Client: Which surface of the target does my binder cover? The target is a DUF6647 domain-containing protein from a marine metagenome, possibly just one domain of it: MIELVMGLMIWISTQTGWPVPEPPEIVYIESSQEMFLLSNDCHNEPNQPICSTYNPDHSNILGLYNNEIKTIFLEKDFWWASVRDQSILLHELVHHMQYTKNWEHYRKKCKGDIEKEAYDLQEKWLAIRGLDLGKTIDLGPLMRHVLTQCDIM
My starting minibinder is: MIDSIRKILKSLLKSDAFKEALKELKENSKDSRAPSIKKYVEDKTKTEEGLFKFVEAVLKAIKSGSRLFNSDFSREDREYILINLILNFAKRQQ

Modelled complex:
């Protein structure tokens, strides 16, 4: 795991010129419900209407990064040898490197632009391996556009 | 809320992503799921109020990281839903 994390961050550094930081904490989440609650900050803000909308048939959160505790949360079925799962880890490592490089800038930056940077790097990494991002992580191009728009996200 | 949803839908209607998605849908006209998805969206959006409520629900699902709808929808189905939402909005702007 640590060798994979460092290798991915070194690759990101070669693409961005960003320094390679200390690795983040990695925590495996056994419950898709807990991943949902973490993704929506429901432990800190439990009264949000979304926090009561968890549906196990519809949850699809594969990984997330919490910049305040420098931690990547991965689903329990994460498989380190899977190229798909490595690309998901890469996506969250981009967030770790973004916030480590310039905390104040990324804290104020719109979520759409932050995600666009991560998806663009993830796409490049997969393309070198002959893989399409959208097909690999089941993400359509219009959905990707929505996720990367500051006026939406 | 309604004004912000209109702004989002206008932006999506003008986007290159939508134009490319619509082009792909037309080129793959023999996809057996496309007519069913079109009807599903039309049934949810018979009125302008229904359209905005459904768009609000879709955007909330997207923001939460949940699957857009249910486990029976593929990547292509989700794209078709989004395309048809935008098309239904465009028809009402005439």
């Amino acid at each position: 795991m640590i060798e994979l994390v460092m290798g991915l961050m070194i690759w990101i550094s070669t693409q961005t010129g960003w320094p390679v930081p200390e690795p983040p904490e990695i925590v495996y989440i056994e419950s898709s419900q807990e991943m949902f609650l973490l993704s929506n900050d429901c432990h800190n803000e439990p009264n949000q209407p979304i926090c009561s909308t968890y549906n196990p048939d519809h949850s699809n959160i594969l990984g997330l990064y919490n910049n305040e505790i420098k931690t990547i949360f991965l689903e329990k079925d994460f498989w380190w040898a899977s190229v798909r799962d490595q690309s998901i880890l890469l996506h969250e490592l981009v967030h770790h490197m973004q916030y480590t490089k310039n905390w104040e800038h990324y804290r104020k930056k719109c979520k759409g632009d932050i995600e666009k940077e991560a998806y663009d790097l993830q796409e490049k990494w997969l393309a070198i391996r002959g893989l399409d991002l959208g097909k690999t992580i089941d993400l359509g191009p219009l959905m990707r556009h929505v996720l990367t728009q500051c006026d939406i996200m | 809320m309604i004004d912000s949803i209109r702004k989002i839908l206008k932006s999506l209607l003008k986007s290159d992503a939508f134009k490319e998605a619509l082009k792909e849908l037309k080129e793959n006209s023999k996809d057996s799921r496309a007519p069913s998805i079109k009807k599903y969206v039309e049934d949810k959006t018979k009125t302008e109020e229904g359209l905005f409520k459904f768009v609000e629900a879709v955007l909330k699902a997207i923001k939460s990281g949940s699957r857009l709808f249910n486990s029976d929808f593929s990547r292509e189905d989700r794209e078709y839903i989004l395309i048809n939402l935008i098309l239904n909005f465009a028809k009402r702007q005439q």

Consultant: It covers a largely hydrophobic stretch of the target, from Pro141 to Met153, and reaches the loop around His58 and Asn60. All structures and binding effects here are computed, not measured.

Client: The binder's Ile8, in helix 1, rests against target Ile152. How does I8V compare with the start?

Consultant: It is predicted to bind comparably. Valine still reaches Ile152, so the extra carbon seems dispensable. The start remains the running best.

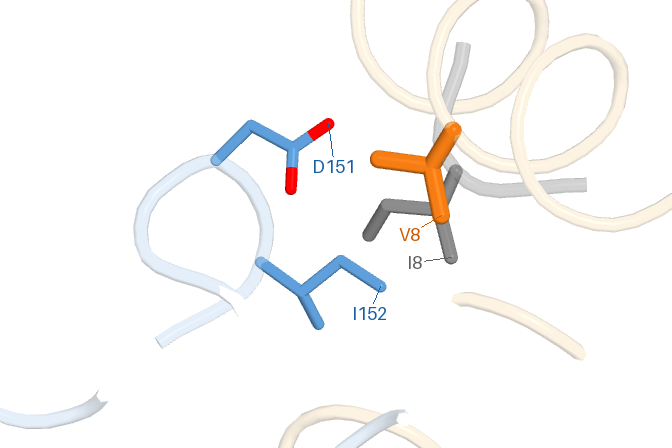
I8V near target Asp151 and Ile152, with the old side chain gray, the new one orange and target residues blue. Only one of the repeated predictions is pictured each time, with dashes for its possible hydrogen bonds; the text follows the consensus of the predictions, so the two can differ.

Client: Binder loop residues Arg67 and Phe69 make backbone hydrogen bonds to target His58. Arg67 also contacts Asn60, and Arg75 in helix 5 lies along Asp138 to Gly140. Does R67G+F69K+R75Y damage binding?

Consultant: No, predicted binding improves, making this the running best. Tyr75 meets His58 and Asn60, while Gly67 only grazes His58 and Lys69 has no lasting contact. Binder Glu20 and Glu24 gain Pro141, though Arg78 loses its salt bridge to Asp138. The ring may fill space that Arg67 vacates, but no mutation is isolated.

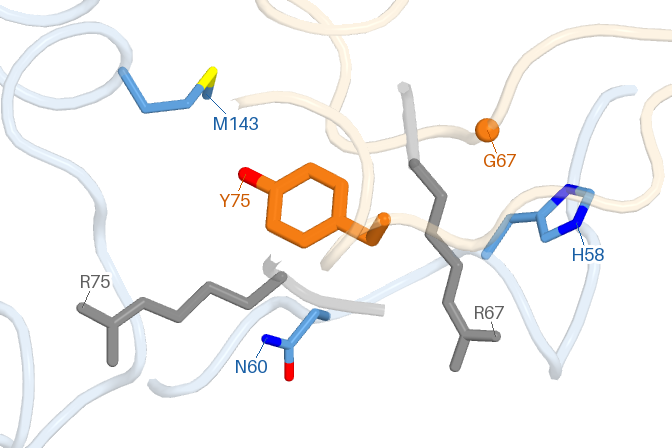
R75Y and R67G near target His58, Asn60 and Met143, with the old binder laid onto the new pose.

Client: What does K60N+S74E+E76G do? Binder Lys60 has no stable contact, Ser74 brushes target Asp57 and His58, and Glu76 sits near the like-charged Asp138.

Consultant: It greatly weakens predicted binding, leaving no reliable pose to inspect. Glycine may destabilize helix 5, outweighing any relief of charge repulsion, but the cause is uncertain.

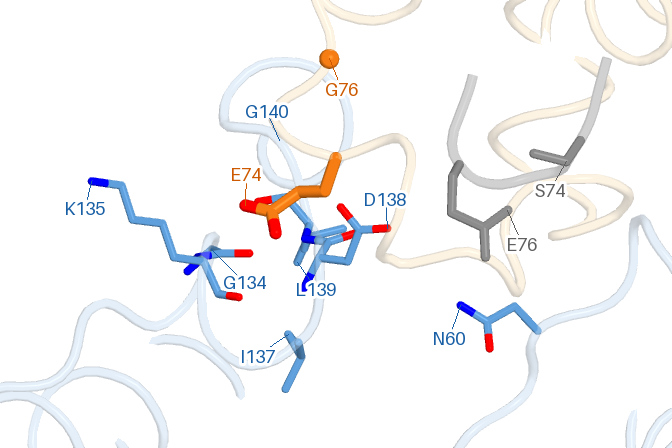
S74E and E76G near target Asn60 and Asp138, with the variant laid onto the earlier pose.

Client: Binder Lys63, in helix 4, hydrogen-bonds to target Ile152's backbone and contacts Met153. Up, down or flat after K63W?

Consultant: Far down, in the prediction. Tryptophan contacts both residues, but the hydrogen bond goes and the binder shifts, losing helix 2's contacts with Pro141. A slender, flexible donor probably fits here better than a bulky ring.

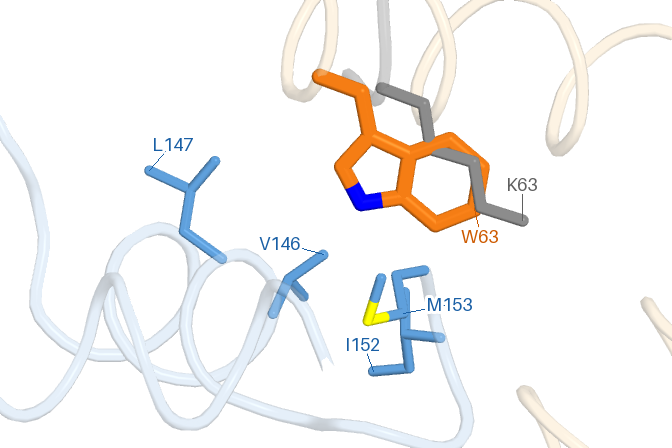
K63W near target Val146, Leu147, Ile152 and Met153.

Client: The binder's Ser74 just skims target Asp57 and His58. How does S74T compare with the running best?

Consultant: It is predicted to bind worse. Thr74 makes no lasting contact, and helix 2 again loses Pro141. Branching near the backbone might disturb the loop, though such faint contacts explain little.

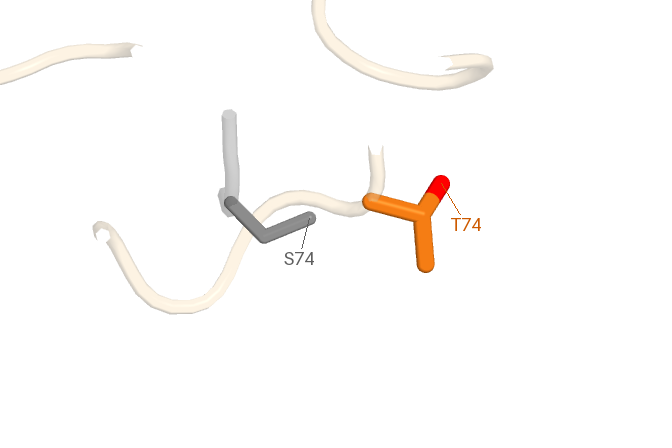
S74T, with the old binder laid onto the new pose.

Client: Binder Ser66, in the same loop, sits against target Phe36. Does S66Y harm binding?

Consultant: Yes, predicted binding suffers. Tyrosine leaves Phe36 and only grazes Asn60 and Leu62 as the pose shifts. The ring is probably too large for serine's niche.

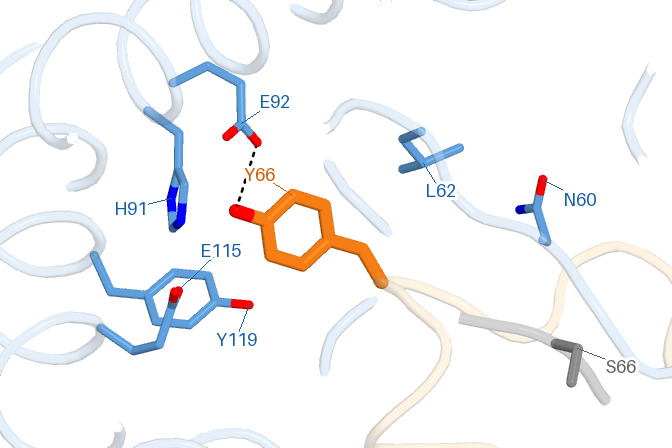
S66Y near target Asn60 and Leu62, with the old binder laid onto the new pose.

Client: Binder Glu79, in helix 5, contacts target Gly140 and Leu142 and hydrogen-bonds to the backbone of Leu142 and Met143. What does E79I do?

Consultant: It sharply weakens predicted binding. Isoleucine touches Leu142 and Met143 but cannot hydrogen-bond, and the binder moves. Glutamate likely caps the exposed backbone NH groups at the start of this target helix, which a hydrocarbon cannot do.

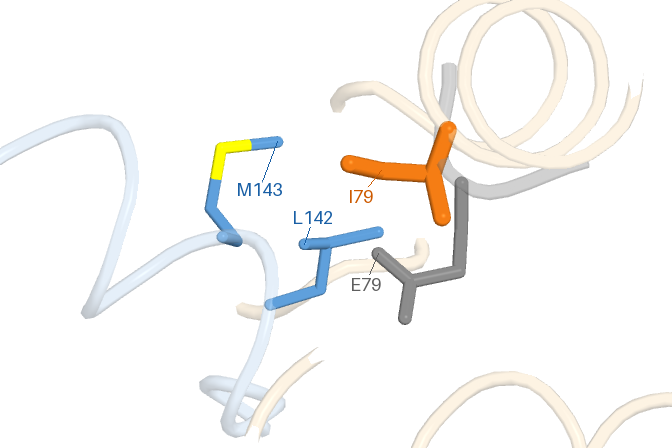
E79I near target Leu142 and Met143, with the old binder laid onto the new pose.

Client: Up, down or flat for L68I+F73I+E79K? Besides Glu79, that replaces binder Leu68, which brushes target His58, and Phe73, whose backbone hydrogen-bonds to it.

Consultant: Predicted binding goes down. Ile73 keeps that bond and Ile68 grazes Asn55, while Lys79 contacts only Met143, without glutamate's hydrogen bonds. A lost cap fits the E79I result, although the loop mutations may contribute.

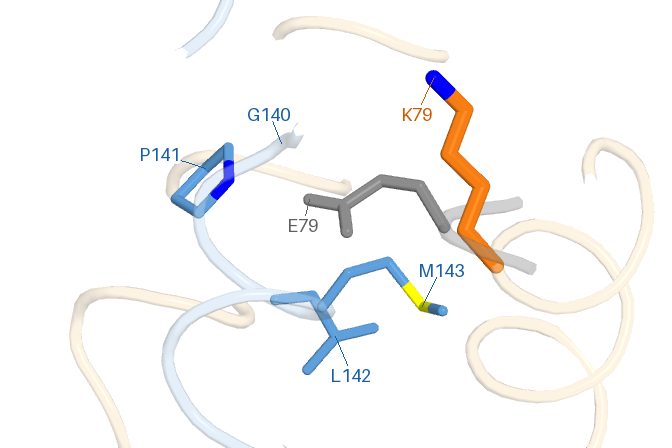
E79K near target Gly140, Pro141, Leu142 and Met143.

Client: Binder Ala21, in helix 2, lightly touches target Pro141 and Leu142. How does A21M compare?

Consultant: It is expected to bind worse. Methionine contacts both more fully, but binder Ala17 loses Leu142 and Glu24 loses Pro141. The longer side chain may push its neighbors off the target.

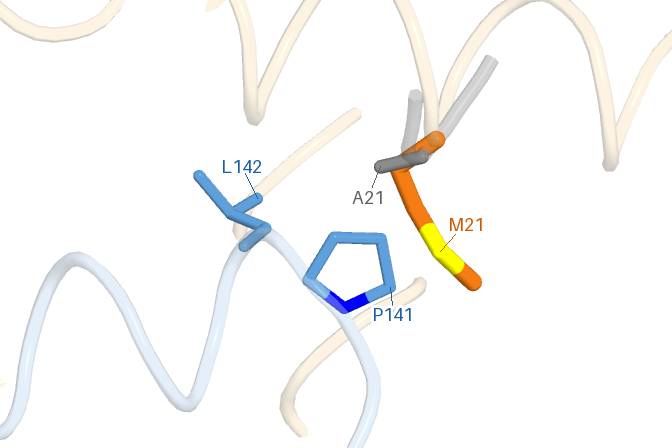
A21M near target Pro141 and Leu142.

Client: Binder Ala21 and Ser74 have only those light contacts, while Arg78 in helix 5 lies against target Met143. Is A21S+S74E+R78L damaging?

Consultant: No, predicted binding improves, and this becomes the running best. Ser21 hydrogen-bonds to Leu142's backbone, Glu74 contacts His58, and Leu78 keeps Met143. Serine plausibly adds a bond without crowding, and leucine suits a hydrophobic partner, but the credit cannot be divided. S74E evidently can be tolerated, casting suspicion on its earlier companions, K60N and E76G.

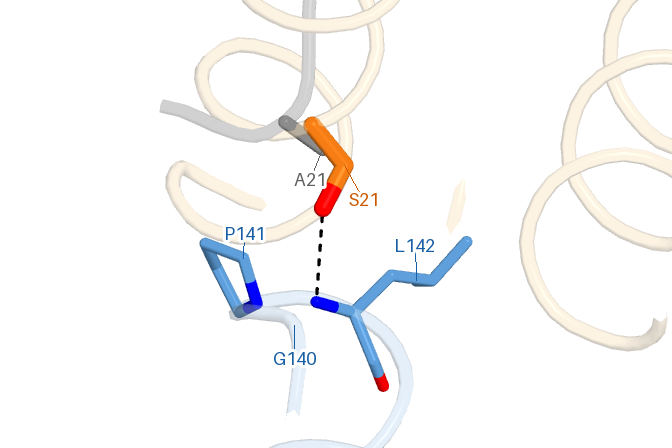
A21S near target Gly140, Pro141 and Leu142.

Client: In helix 4, binder Ile62 nestles against target Met143, Val146 and Leu147, and Ser64 against Ile50. Glu76 still neighbors Asp138. What does I62V+S64V+E76A do?

Consultant: It weakens predicted binding greatly. Val62 keeps its partners, Val64 leaves Ile50 and skims Phe36 and Ile61, and Ala76 has no stable contact. The pose shifts, perhaps because valine fits serine's place poorly, though any of these mutations could be responsible.

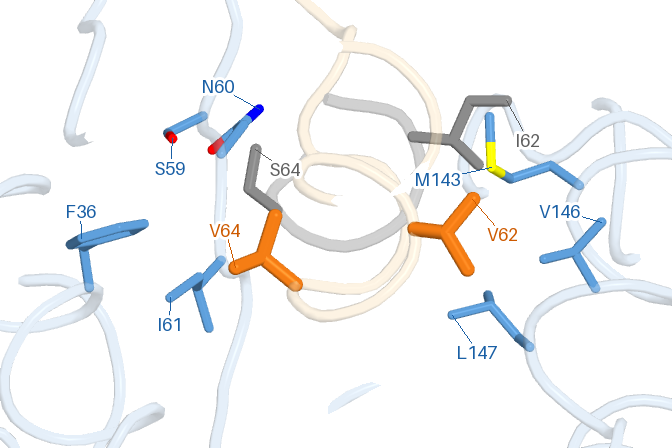
S64V and I62V near target Phe36, Ile61, Met143, Val146 and Leu147, with the old binder laid onto the new pose.

Client: Binder Leu59, also in helix 4, now contacts target Val146, Ile152 and Met153. Up, down or flat with L59I?

Consultant: The prediction is far down. Isoleucine holds none of those contacts, and binder Lys63 and Gly65 lose hydrogen bonds. Since the residues are isomers, shape probably matters: leucine branches farther from the backbone and also suits a helix better.

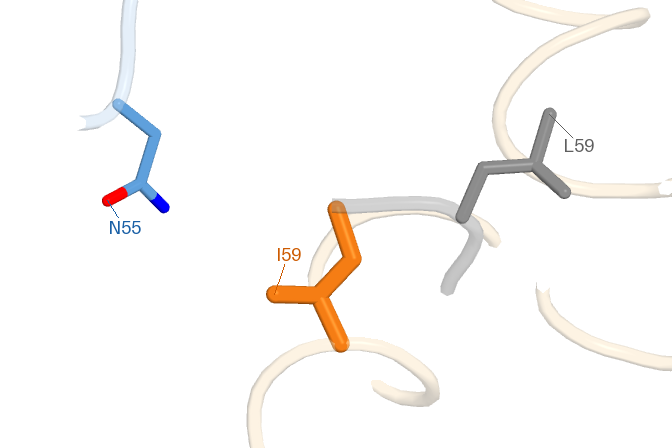
L59I near target Asn55, with the old binder laid onto the new pose.

Client: Binder Glu20 contacts target Pro141, Phe73's backbone bonds to His58, and Tyr75 rests against Asn60 and Met143. How does E20N+F73E+Y75F compare?

Consultant: It is predicted to bind far worse, with no trustworthy pose. Replacing Phe73's ring with a charge might unsettle the loop, but the shorter side chain at 20 or the missing hydroxyl at 75 could also matter.

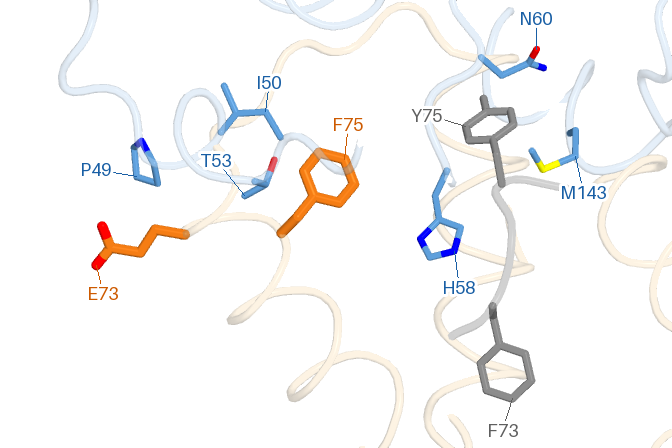
Y75F and F73E near target His58, Asn60 and Met143, with the variant laid onto the earlier pose.

Client: Binder Ile8 still meets target Ile152. Does I8T hurt?

Consultant: No, predicted binding is stable, and the running best stands. Threonine keeps the contact, although binder Lys63 and Gly65 lose bonds to Val146 and Ser59. As with valine, a smaller branched residue seems sufficient.

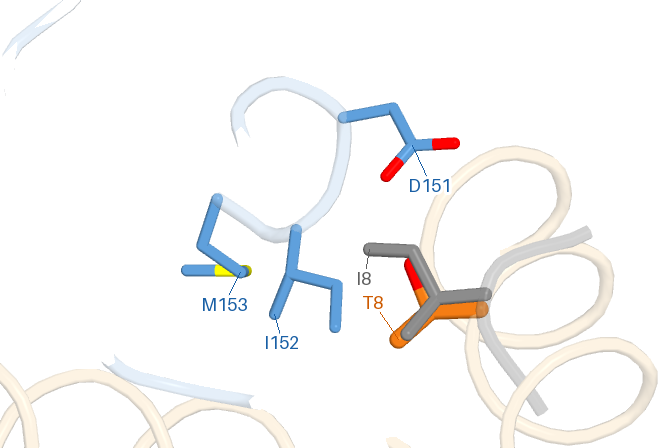
I8T near target Asp151, Ile152 and Met153.

Client: Binder Lys30 sits in a loop with no lasting target contact. What does K30D do?

Consultant: It strengthens predicted binding and becomes the running best. Asp30 makes no stable contact either, yet binder Lys60, Ala61 and Ser66 gain target Tyr54. The effect is presumably indirect, and the contacts do not reveal how it arises.

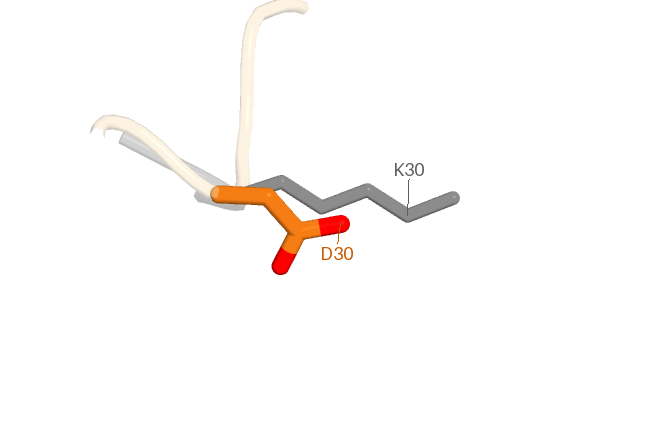
K30D in close-up.

Client: Binder Asp43 and Lys44 in helix 3, and Ile81 in helix 5, also lack steady target contacts. Up, down or flat after D43E+K44N+I81P?

Consultant: Far down by prediction, with no dependable pose. Proline is the likeliest cause, since it interrupts backbone hydrogen bonding in the helix carrying Tyr75 and Glu79, but it is not tested alone.

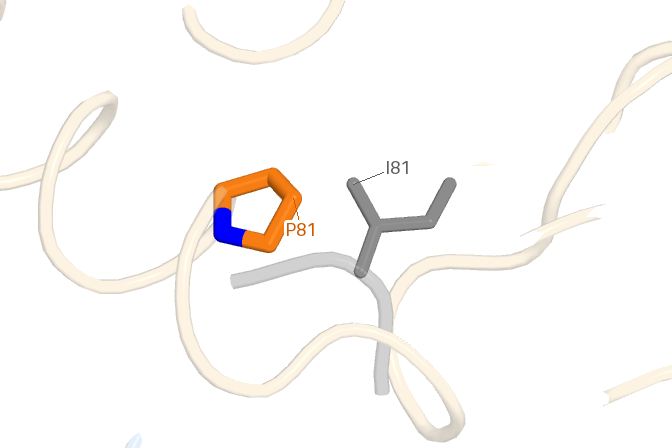
I81P, with the variant laid onto the earlier pose.

Client: Binder Leu12 brushes the target around Val146, Lys63 now bonds to the backbone of Val146, Gln149 and Ile152, and Glu79 to that of Leu142 and Met143. How does L12N+K63T+E79D compare?

Consultant: It is predicted to bind far worse, and no pose is credible. Threonine and aspartate may be too short for those bonds, while asparagine puts a polar group beside a hydrophobic patch. Their effects cannot be separated.

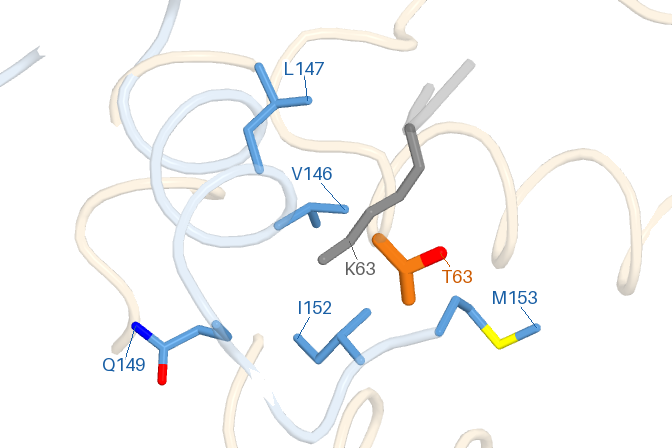
K63T near target Val146, Gln149 and Ile152, with the variant laid onto the earlier pose.

Client: Which design is best overall?

Consultant: The one carrying A21S+K30D+R67G+F69K+S74E+R75Y+R78L. It has a confidently modelled interface and is predicted to bind far better than the start: MIDSIRKILKSLLKSDAFKESLKELKENSDDSRAPSIKKYVEDKTKTEEGLFKFVEAVLKAIKSGSGLKNSDFEYEDLEYILINLILNFAKRQQ

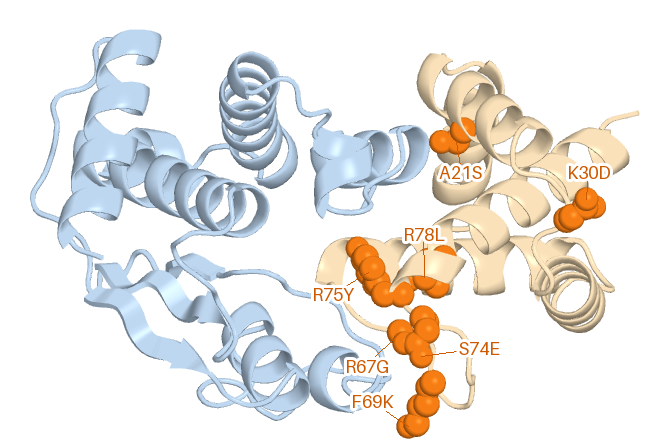
The final complex, with the target pale blue, the binder pale orange and side chains that differ from the start as orange spheres.

Client: So what does this target want from a binder?

Consultant: The predictions favor hydrophobic cover for the target's Leu142 to Met153 stretch, supplied by binder Leu59, Ile62, Leu82 and Ile86. Leucine's shape matters at 59, whereas position 8 tolerates smaller residues. They also favor long polar side chains that reach the target's backbone: Glu79 at the start of its helix and Lys63 at the far end.

Small residues appear to suit binder positions 21 and 66, and perhaps 64. Gly67, Glu74 and Tyr75 engage the target's His58 loop, though their support comes only from combined mutations, and Asp30 helps without direct contact.

The predictions argue against bulk at 21, 63 and 66, isoleucine at 59, threonine at 74, replacing Glu79 and, more tentatively, putting glycine or proline in helix 5.